# Nanobody variants against quinoa S-protein homolog 1-like

The target is S-protein homolog 1-like from Chenopodium quinoa: MGWSFLPGQYSVEVVNGLATMDILDIHCKKSGFKSKDLEISHIPGNGNYSWTFNTSIVKSMSYECNLTWPNHGHLSFTAFEDNKIFVDDYCGGRHCSWKATDSGIYLYNIKHRNFTFVTTWYKYLYTEVSCKLGNYY

The starting nanobody, numbered sequentially along its chain, is: QVQLVESGGGLVQPGGSLRLSCVASGFTSSIFSMNWFRQAPGKEREFVAGVSSLSGRTYYADSVKGRFTVSRDDAKNTVYLQMNSLKPEDTGVYYCKRSGLTTDDNLWGQGTQVTVSS

Co-folded model of the target and the binder:
């Protein structure tokens, strides 16, 4: 017992665990207090993308991220939320570690030492996207 | 698609009680909490209470501990906020928020007004 959210320094890491070793594109945005676009970055196979930030008890914030697996698909996830339940029950600590795999994305719980499956890749439907967008280049 | 519908707000005298309801249609296993937030005029939206999907544990802002109780009825897909000993500073629009691990899991309700005045 004794679950609590403590304002302070936190970190998020996103690990590229694709068996194919393909490079992933990641694009994260901070929402809420002092919003910020972290810009697109590339995660090589077996690499990671991480950042450190401070939270406040007074004003809430979150990070929302998109992963793009070129020619395969994309997914979106809440990489961090300033929420006692997320921190205590899902992240399990001050370091939230995400792992992308061929089957989708997982969140590691540092306290319980296990992974939670979050979502799969949404496959590119090239024909649908191409038909809707292709005539505007 | 999935919607959050709040109800139960109104005008109440100081010391009174209200019970807010939030009906959450749709289910996903990636939802980690159901939460209540409030926003007073001229202020930022603030956390009030939440309940974990994993553990069932409840969490409260210090300003409402001992006066407010959050609960769930899973059979009705409904989250409640029982508000007792209401004070004028509890006045504001109360929002239900579904929090989850995917972007699509995160939804806000439209809000319900709570006014505490003589």
């Amino acid at each position: 017992m004794g679950w609590s959210f403590l304002p302070g320094q936190y970190s998020v890491e996103v690990v590229n665990g694709l068996a194919t070793m393909d490079i992933l594109d990641i694009h994260c945005k901070k929402s809420g207090f002092k919003s910020k676009d972290l810009e697109i970055s590339h995660i090589p196979g077996n690499g990671n993308y991480s950042w450190t930030f401070n939270t406040s008890i007074v004003k809430s914030m979150s990070y929302e991220c998109n992963l793009t697996w070129p020619n395969h698909g994309h997914l979106s996830f809440t990489a961090f939320e300033d929420n006692k339940i997320f921190v205590d029950d899902y992240c399990g600590g001050r370091h939230c570690s995400w792992k992308a795999t061929d089957s989708g994305i997982y969140l590691y719980n540092i306290k319980h030492r296990n992974f939670t499956f979050v979502t799969t890749w949404y496959k590119y439907l090239y024909t649908e996207v191409s038909c809707k967008l292709g005539n505007y280049y | 698609q999935v919607q959050l519908v709040e109800s139960g707000g109104g005008l109440v005298q100081p010391g009174g009680s209200l019970r807010l309801s939030c009906v959450a249609s749709g289910f996903t296993s990636s939802i980690f909490s159901m939460n209540w937030f409030r926003q007073a005029p001229g202020k930022e939206r603030e956390f009030v209470a939440g309940v974990s999907s994993l553990s069932g544990r409840t969490y409260y802002a210090d300003s409402v501990k001992g006066r407010f109780t959050v609960s769930r009825d899973d059979a009705k897909n409904t989250v409640y906020l029982q508000m007792n000993s209401l004070k004028p500073e509890d006045t504001g629009v109360y929002y239900c928020k579904r929090s989850g691990l995917t972007t699509d899991d995160n939804l806000w309700g439209q809000g319900t007004q709570v006014t505490v005045s003589s």

Every structure and binding effect here comes from computational prediction, and none is measured.

1. With S30N included, the binder is predicted to underperform the reference, meaning the best design so far, here the starting one. S30, in CDR1, only grazes the target's V118. The variant cannot be placed reliably, and so light a contact does little to explain why.

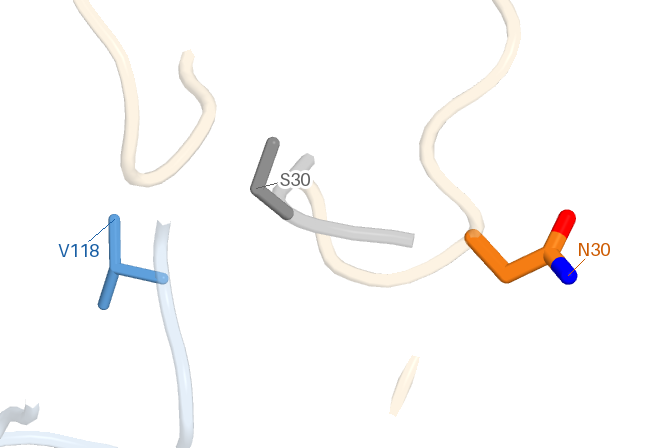
S30N beside the target's V118, overlaid on the reference pose, with the old side chain gray, the new one orange and target residues blue. Each close-up shows one of several predicted models, with close polar atoms joined by dashes; the text counts only contacts that most of the models share.

2. For S30W/T102Y against the reference, the prediction is much worse binding. T102, in CDR3, normally rests on the target's T119, and the variant has no dependable pose. Either aromatic ring could crowd the target's strand around V118 and T119.

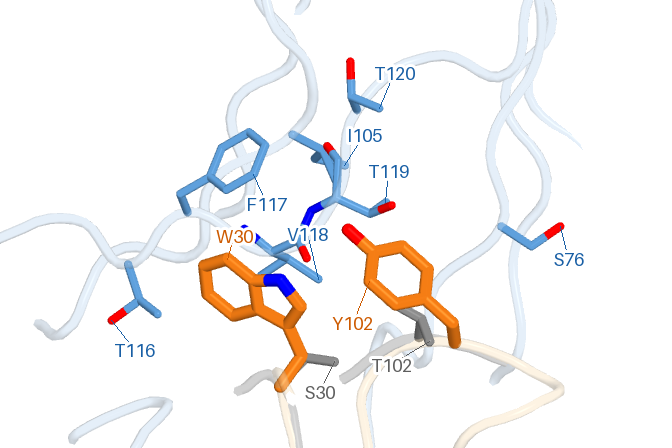
S30W/T102Y overlaid on the reference pose, near target residues S76, I105 and T116 to T120.

3. If T28I/S30N/N106K is engineered in, the target is expected to find the binder a tighter partner. In CDR3, K106 keeps the asparagine's hydrogen bond to the target's T78 and also lies against that residue, as a longer side chain can. In CDR1, neither I28 nor N30 holds a contact, and F32 leaves the target's E81, N83 and I85. The lysine is a plausible contributor but is not isolated. All three mutations enter the reference.

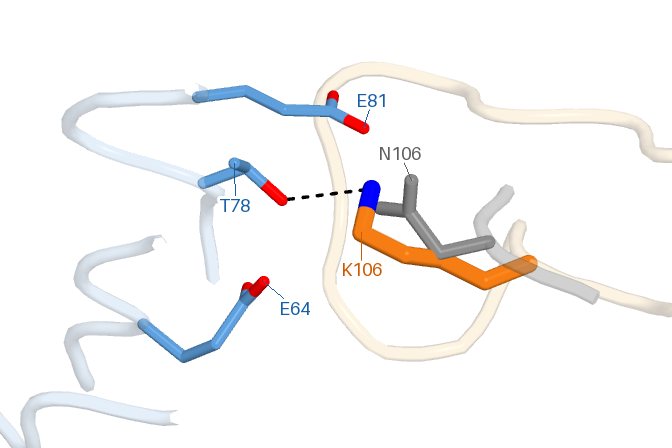
N106K with the target's E64, T78 and E81.

4. Binding-wise, the S55Y variant is modelled as essentially unchanged. In CDR2, the serine's hydrogen bond to the target's D89 gives way to a ring lying against D89 and H112. The binder's I31 also reaches the target's T116, and its S52 settles against D89 and Y90. The added packing perhaps just offsets the lost bond, and S55 stays.

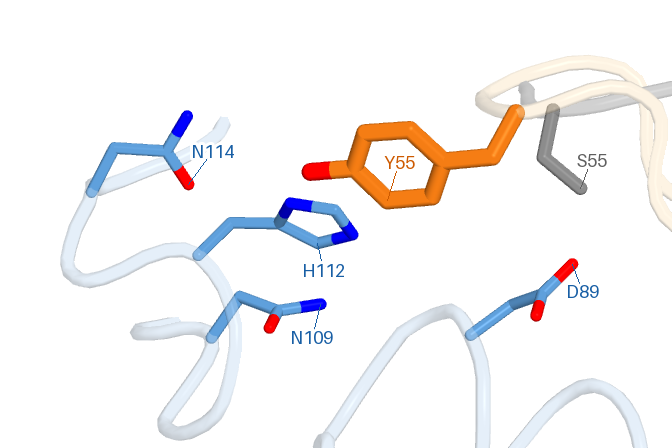
S55Y with the target's D89, N109, H112 and N114.

5. S33I/G50V/L101Q appears highly detrimental to predicted binding, and no trustworthy pose emerges. The binder's S33 and G50 lie by the target's I85, where branched replacements may not fit. L101, in CDR3, pairs backbone to backbone with the target's T78 and nestles among F86, Y90 and V118, a greasy site that should suit glutamine poorly. Any of these changes could be responsible.

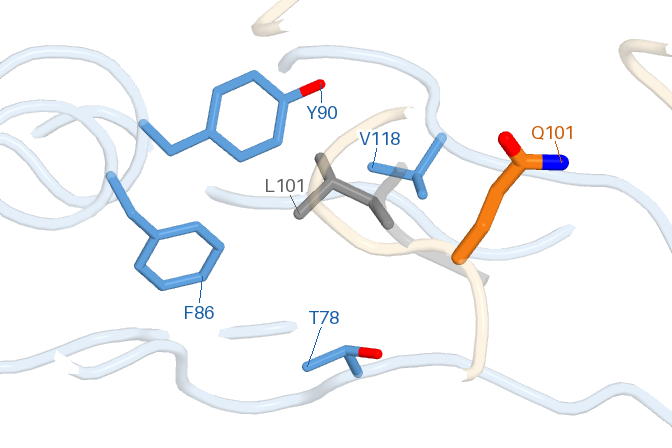
L101Q with the target's T78, F86, Y90 and V118.

6. The L101A variant's affinity is estimated to be far below that of the reference, and its placement is uncertain. Alanine can still offer the same backbone to the target's T78, so the loss points to leucine's side chain filling the space among F86, Y90 and V118.

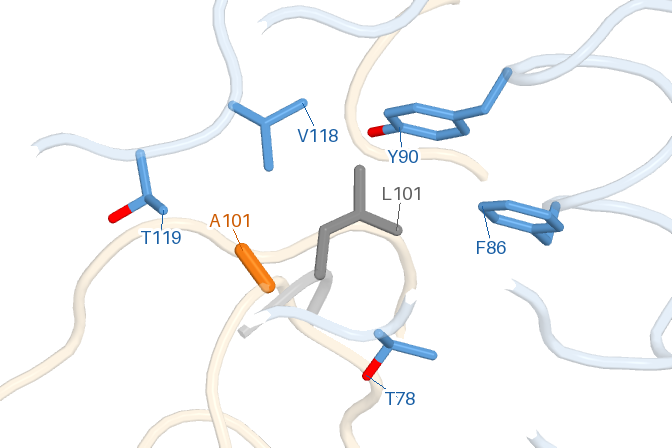
L101A with the target's T78, F86, Y90, V118 and T119.

7. As long as S52L is included, the binder should outbind the reference in the prediction. This CDR2 position trades a hydrogen bond to the target's D89 for packing against I85 and D89, and the pose shifts. The binder's S33, L54 and S55 let go of I85, Y90 and D89, respectively. Meanwhile CDR1 engages: I28 meets the target's T120, I31 meets V118, and S29 hydrogen-bonds to the V118 backbone. The benefit may come as much from this reseating as from the leucine itself. L52 is carried forward.

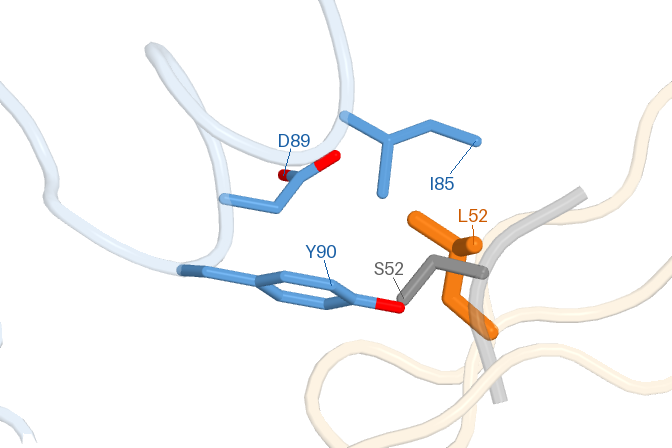
S52L with the target's I85, D89 and Y90.

8. Set against the reference, L52H/R57Q/D104M is computed to be far worse. H52 still touches the target's I85 but loses D89. Q57 removes a positive charge near the target's K84 without finding a partner, and M104 leans on the target's Y122 where aspartate made a hydrogen bond. The binder's I31 and L54 leave V118 and T116. Although N30 gains backbone pairing with the target's F117, and L54 and S55 recover Y90 and D89, the pattern suggests a partial undoing of the seating that came with L52.

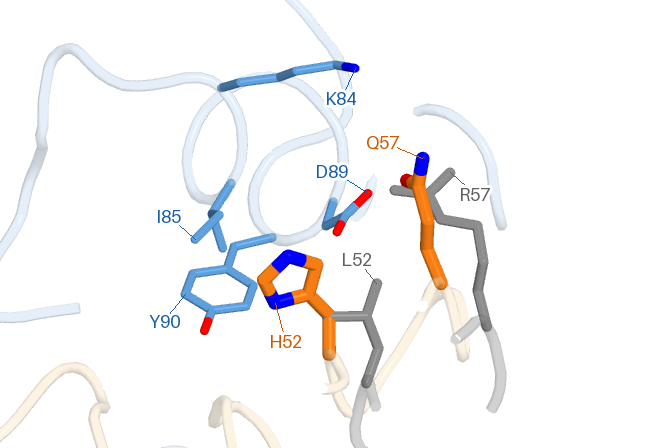
L52H/R57Q with the target's K84, I85, D89 and Y90.

9. With F32V/R57K/Y59E built in, the target is predicted to find the binder a much looser partner, with no settled pose. The binder's F32 and Y59 only brush the target's Y90 and I85, while K57 would keep a positive charge near K84. Removing both rings might deprive the loops of support, but the contacts alone do not explain the drop.

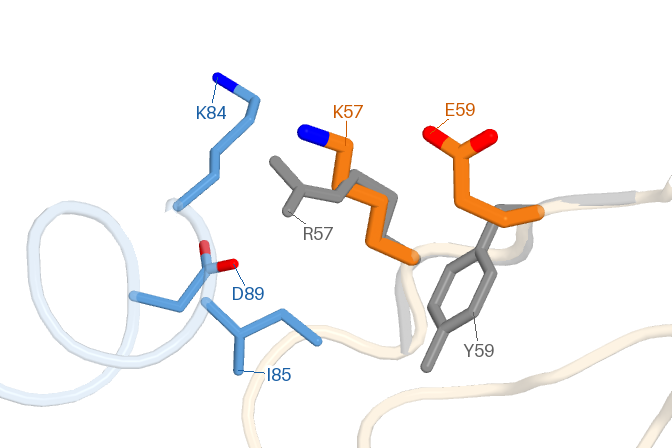
R57K and Y59E overlaid on the reference pose, near the target's K84, I85 and D89.

10. In modelled binding, the T102I variant is severely impaired and cannot be positioned with any certainty. Isoleucine keeps threonine's branching but is larger and lacks the hydroxyl. The spot against the target's T119 may therefore need a small polar residue.

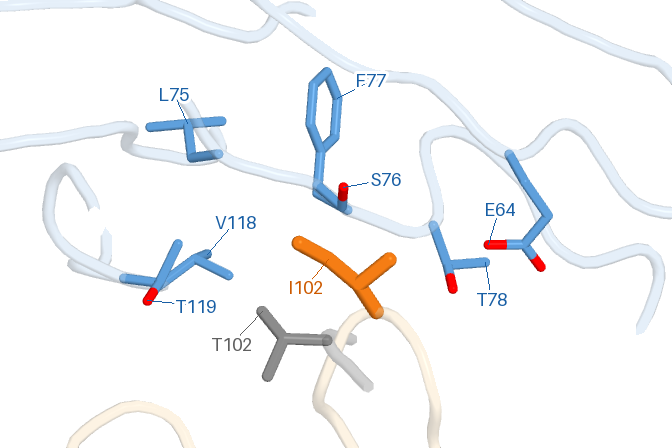
T102I overlaid on the reference pose, near the target's E64, L75 to T78, V118 and T119.

11. L101R looks very damaging to predicted binding, leaving the pose unresolved. The leucine now sits against the target's T78, F86, Y90 and W98. Arginine would push a charge into this largely aromatic pocket, so, taken with alanine, it suggests that the site needs both bulk and nonpolar character.

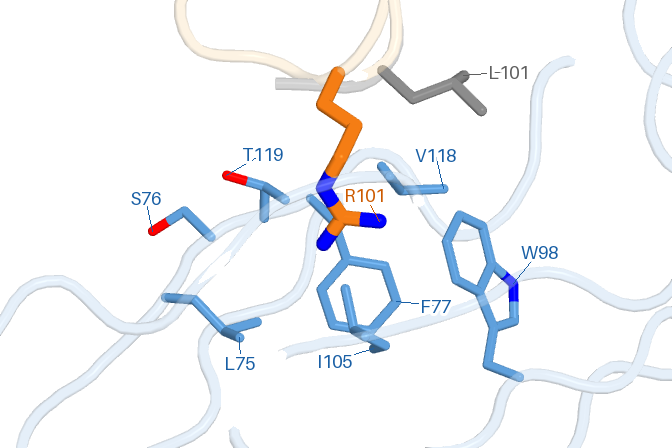
L101R overlaid on the reference pose, near the target's L75 to F77, W98, I105, V118 and T119.

12. The T103P variant's estimated affinity is higher than the reference's. T103, hydrogen-bonded to the target's E64 at the start, has no lasting partner by now, whereas proline rests against the target's S76. Its ring may also stiffen CDR3 in a favorable shape. P103 joins the reference.

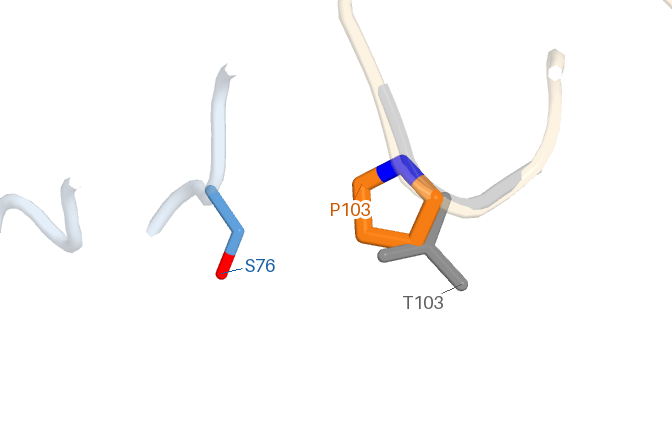
T103P with the target's S76.

13. Carrying S29P/Y59Q/T102S, the binder is expected to fall far short of the reference, and no reliable pose is found. Proline cannot donate the hydrogen bond that S29 gives to the target's V118 backbone. Glutamine removes the ring lying on the target's I85, and serine drops a methyl group beside T119. Each is a plausible cost, and they cannot be separated.

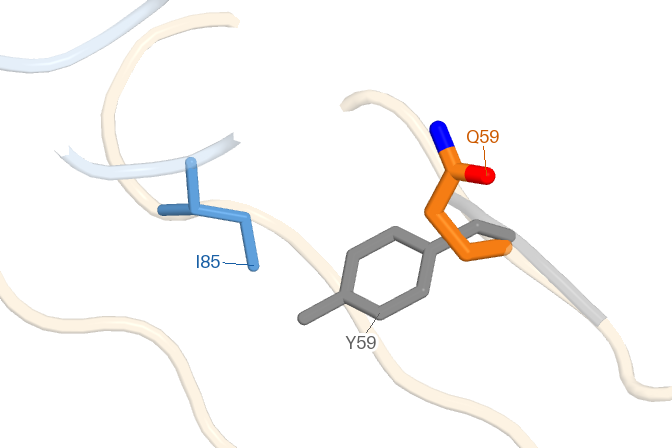
Y59Q overlaid on the reference pose, beside the target's I85.

14. For I28T/F32Y/L54S, the computed comparison with the reference comes out worse. I28's light contact with the target's F117, T119 and T120 shrinks to T119 alone. Y32 merely skims Y90, where F32 made a backbone hydrogen bond, and S54 gives up leucine's hold on T116. The binder's S29 also loses its bond to V118. New contacts from N30 to the target's F117 and V118, and a hydrogen bond from Y59 to D89, apparently do not compensate.

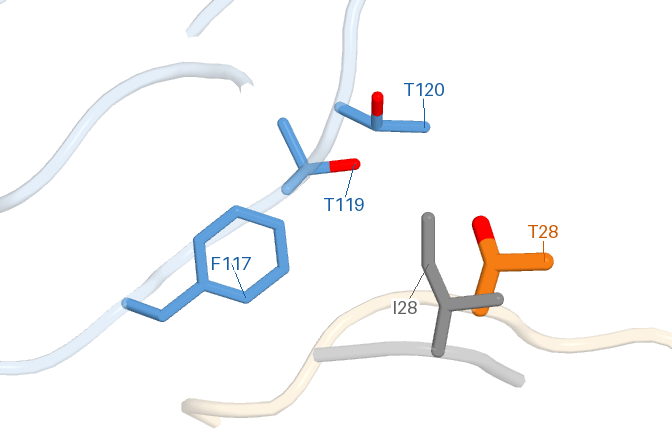
I28T with the target's F117, T119 and T120.

15. If L52W is introduced, the target is predicted to hold the binder far more loosely. Tryptophan keeps the target's I85 and reaches Y90 but loses D89, a contact histidine also lost. A broad, rigid ring probably fits this spot less well than leucine does.

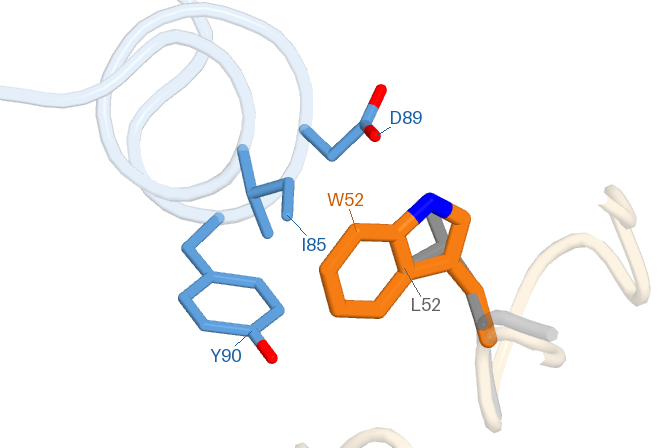
L52W with the target's I85, D89 and Y90.

16. As for binding, the L54I/D104S variant is predicted to be improved. Position 54, in CDR2, moves from the target's T116 to Y90, whose ring suits a branched hydrocarbon, and the binder's I28 settles against the target's F117. S104 surrenders the hydrogen bond to the target's Y122, which thus seems dispensable here. Neither mutation can be credited alone, and both are kept.

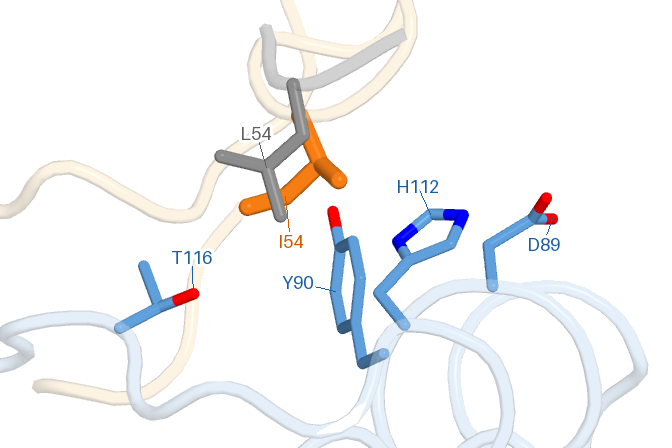
L54I with the target's D89, Y90, H112 and T116.

The best design overall carries T28I/S30N/S52L/L54I/T103P/D104S/N106K. It has a confidently modelled interface and is predicted to bind far better than the starting nanobody: QVQLVESGGGLVQPGGSLRLSCVASGFISNIFSMNWFRQAPGKEREFVAGVLSISGRTYYADSVKGRFTVSRDDAKNTVYLQMNSLKPEDTGVYYCKRSGLTPSDKLWGQGTQVTVSS

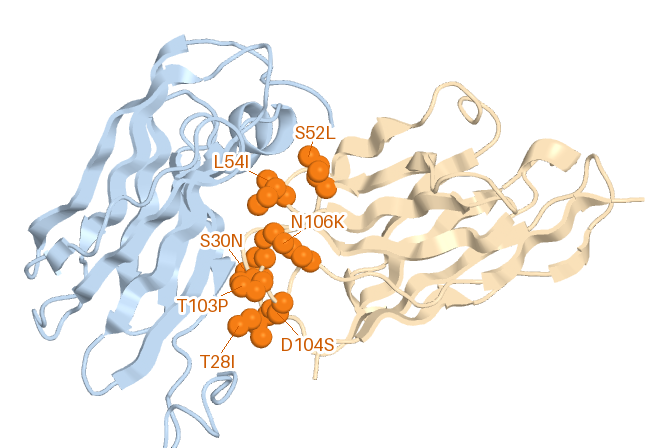
The final complex, with the target pale blue, the binder pale orange and side chains that differ from the start as orange spheres.

The predictions favor a binder anchored by leucine at 101, filling the target's F86/Y90/W98 pocket while its backbone pairs with T78. Around it, CDR3 does best with threonine at 102 against the target's T119 and proline at 103 against S76, with K106 hydrogen-bonding to T78.

Along the target's T116 to T120 stretch, the favored CDR1 combines nonpolar packing from I28 and I31 with hydrogen bonds from S29 and N30 to the target backbone, while the backbone of F32 bonds to the target's Y90. N30 is unfavorable alone in the starting design, so its value seems to depend on context.

At the target's I85/D89/Y90 helix, the models prefer medium-sized aliphatic side chains at binder positions 52 and 54, accompanied by Y59 against I85 and a salt bridge from R57 to D89. The clearest things to avoid are a small or charged residue at 101, isoleucine at 102 and tryptophan at 52.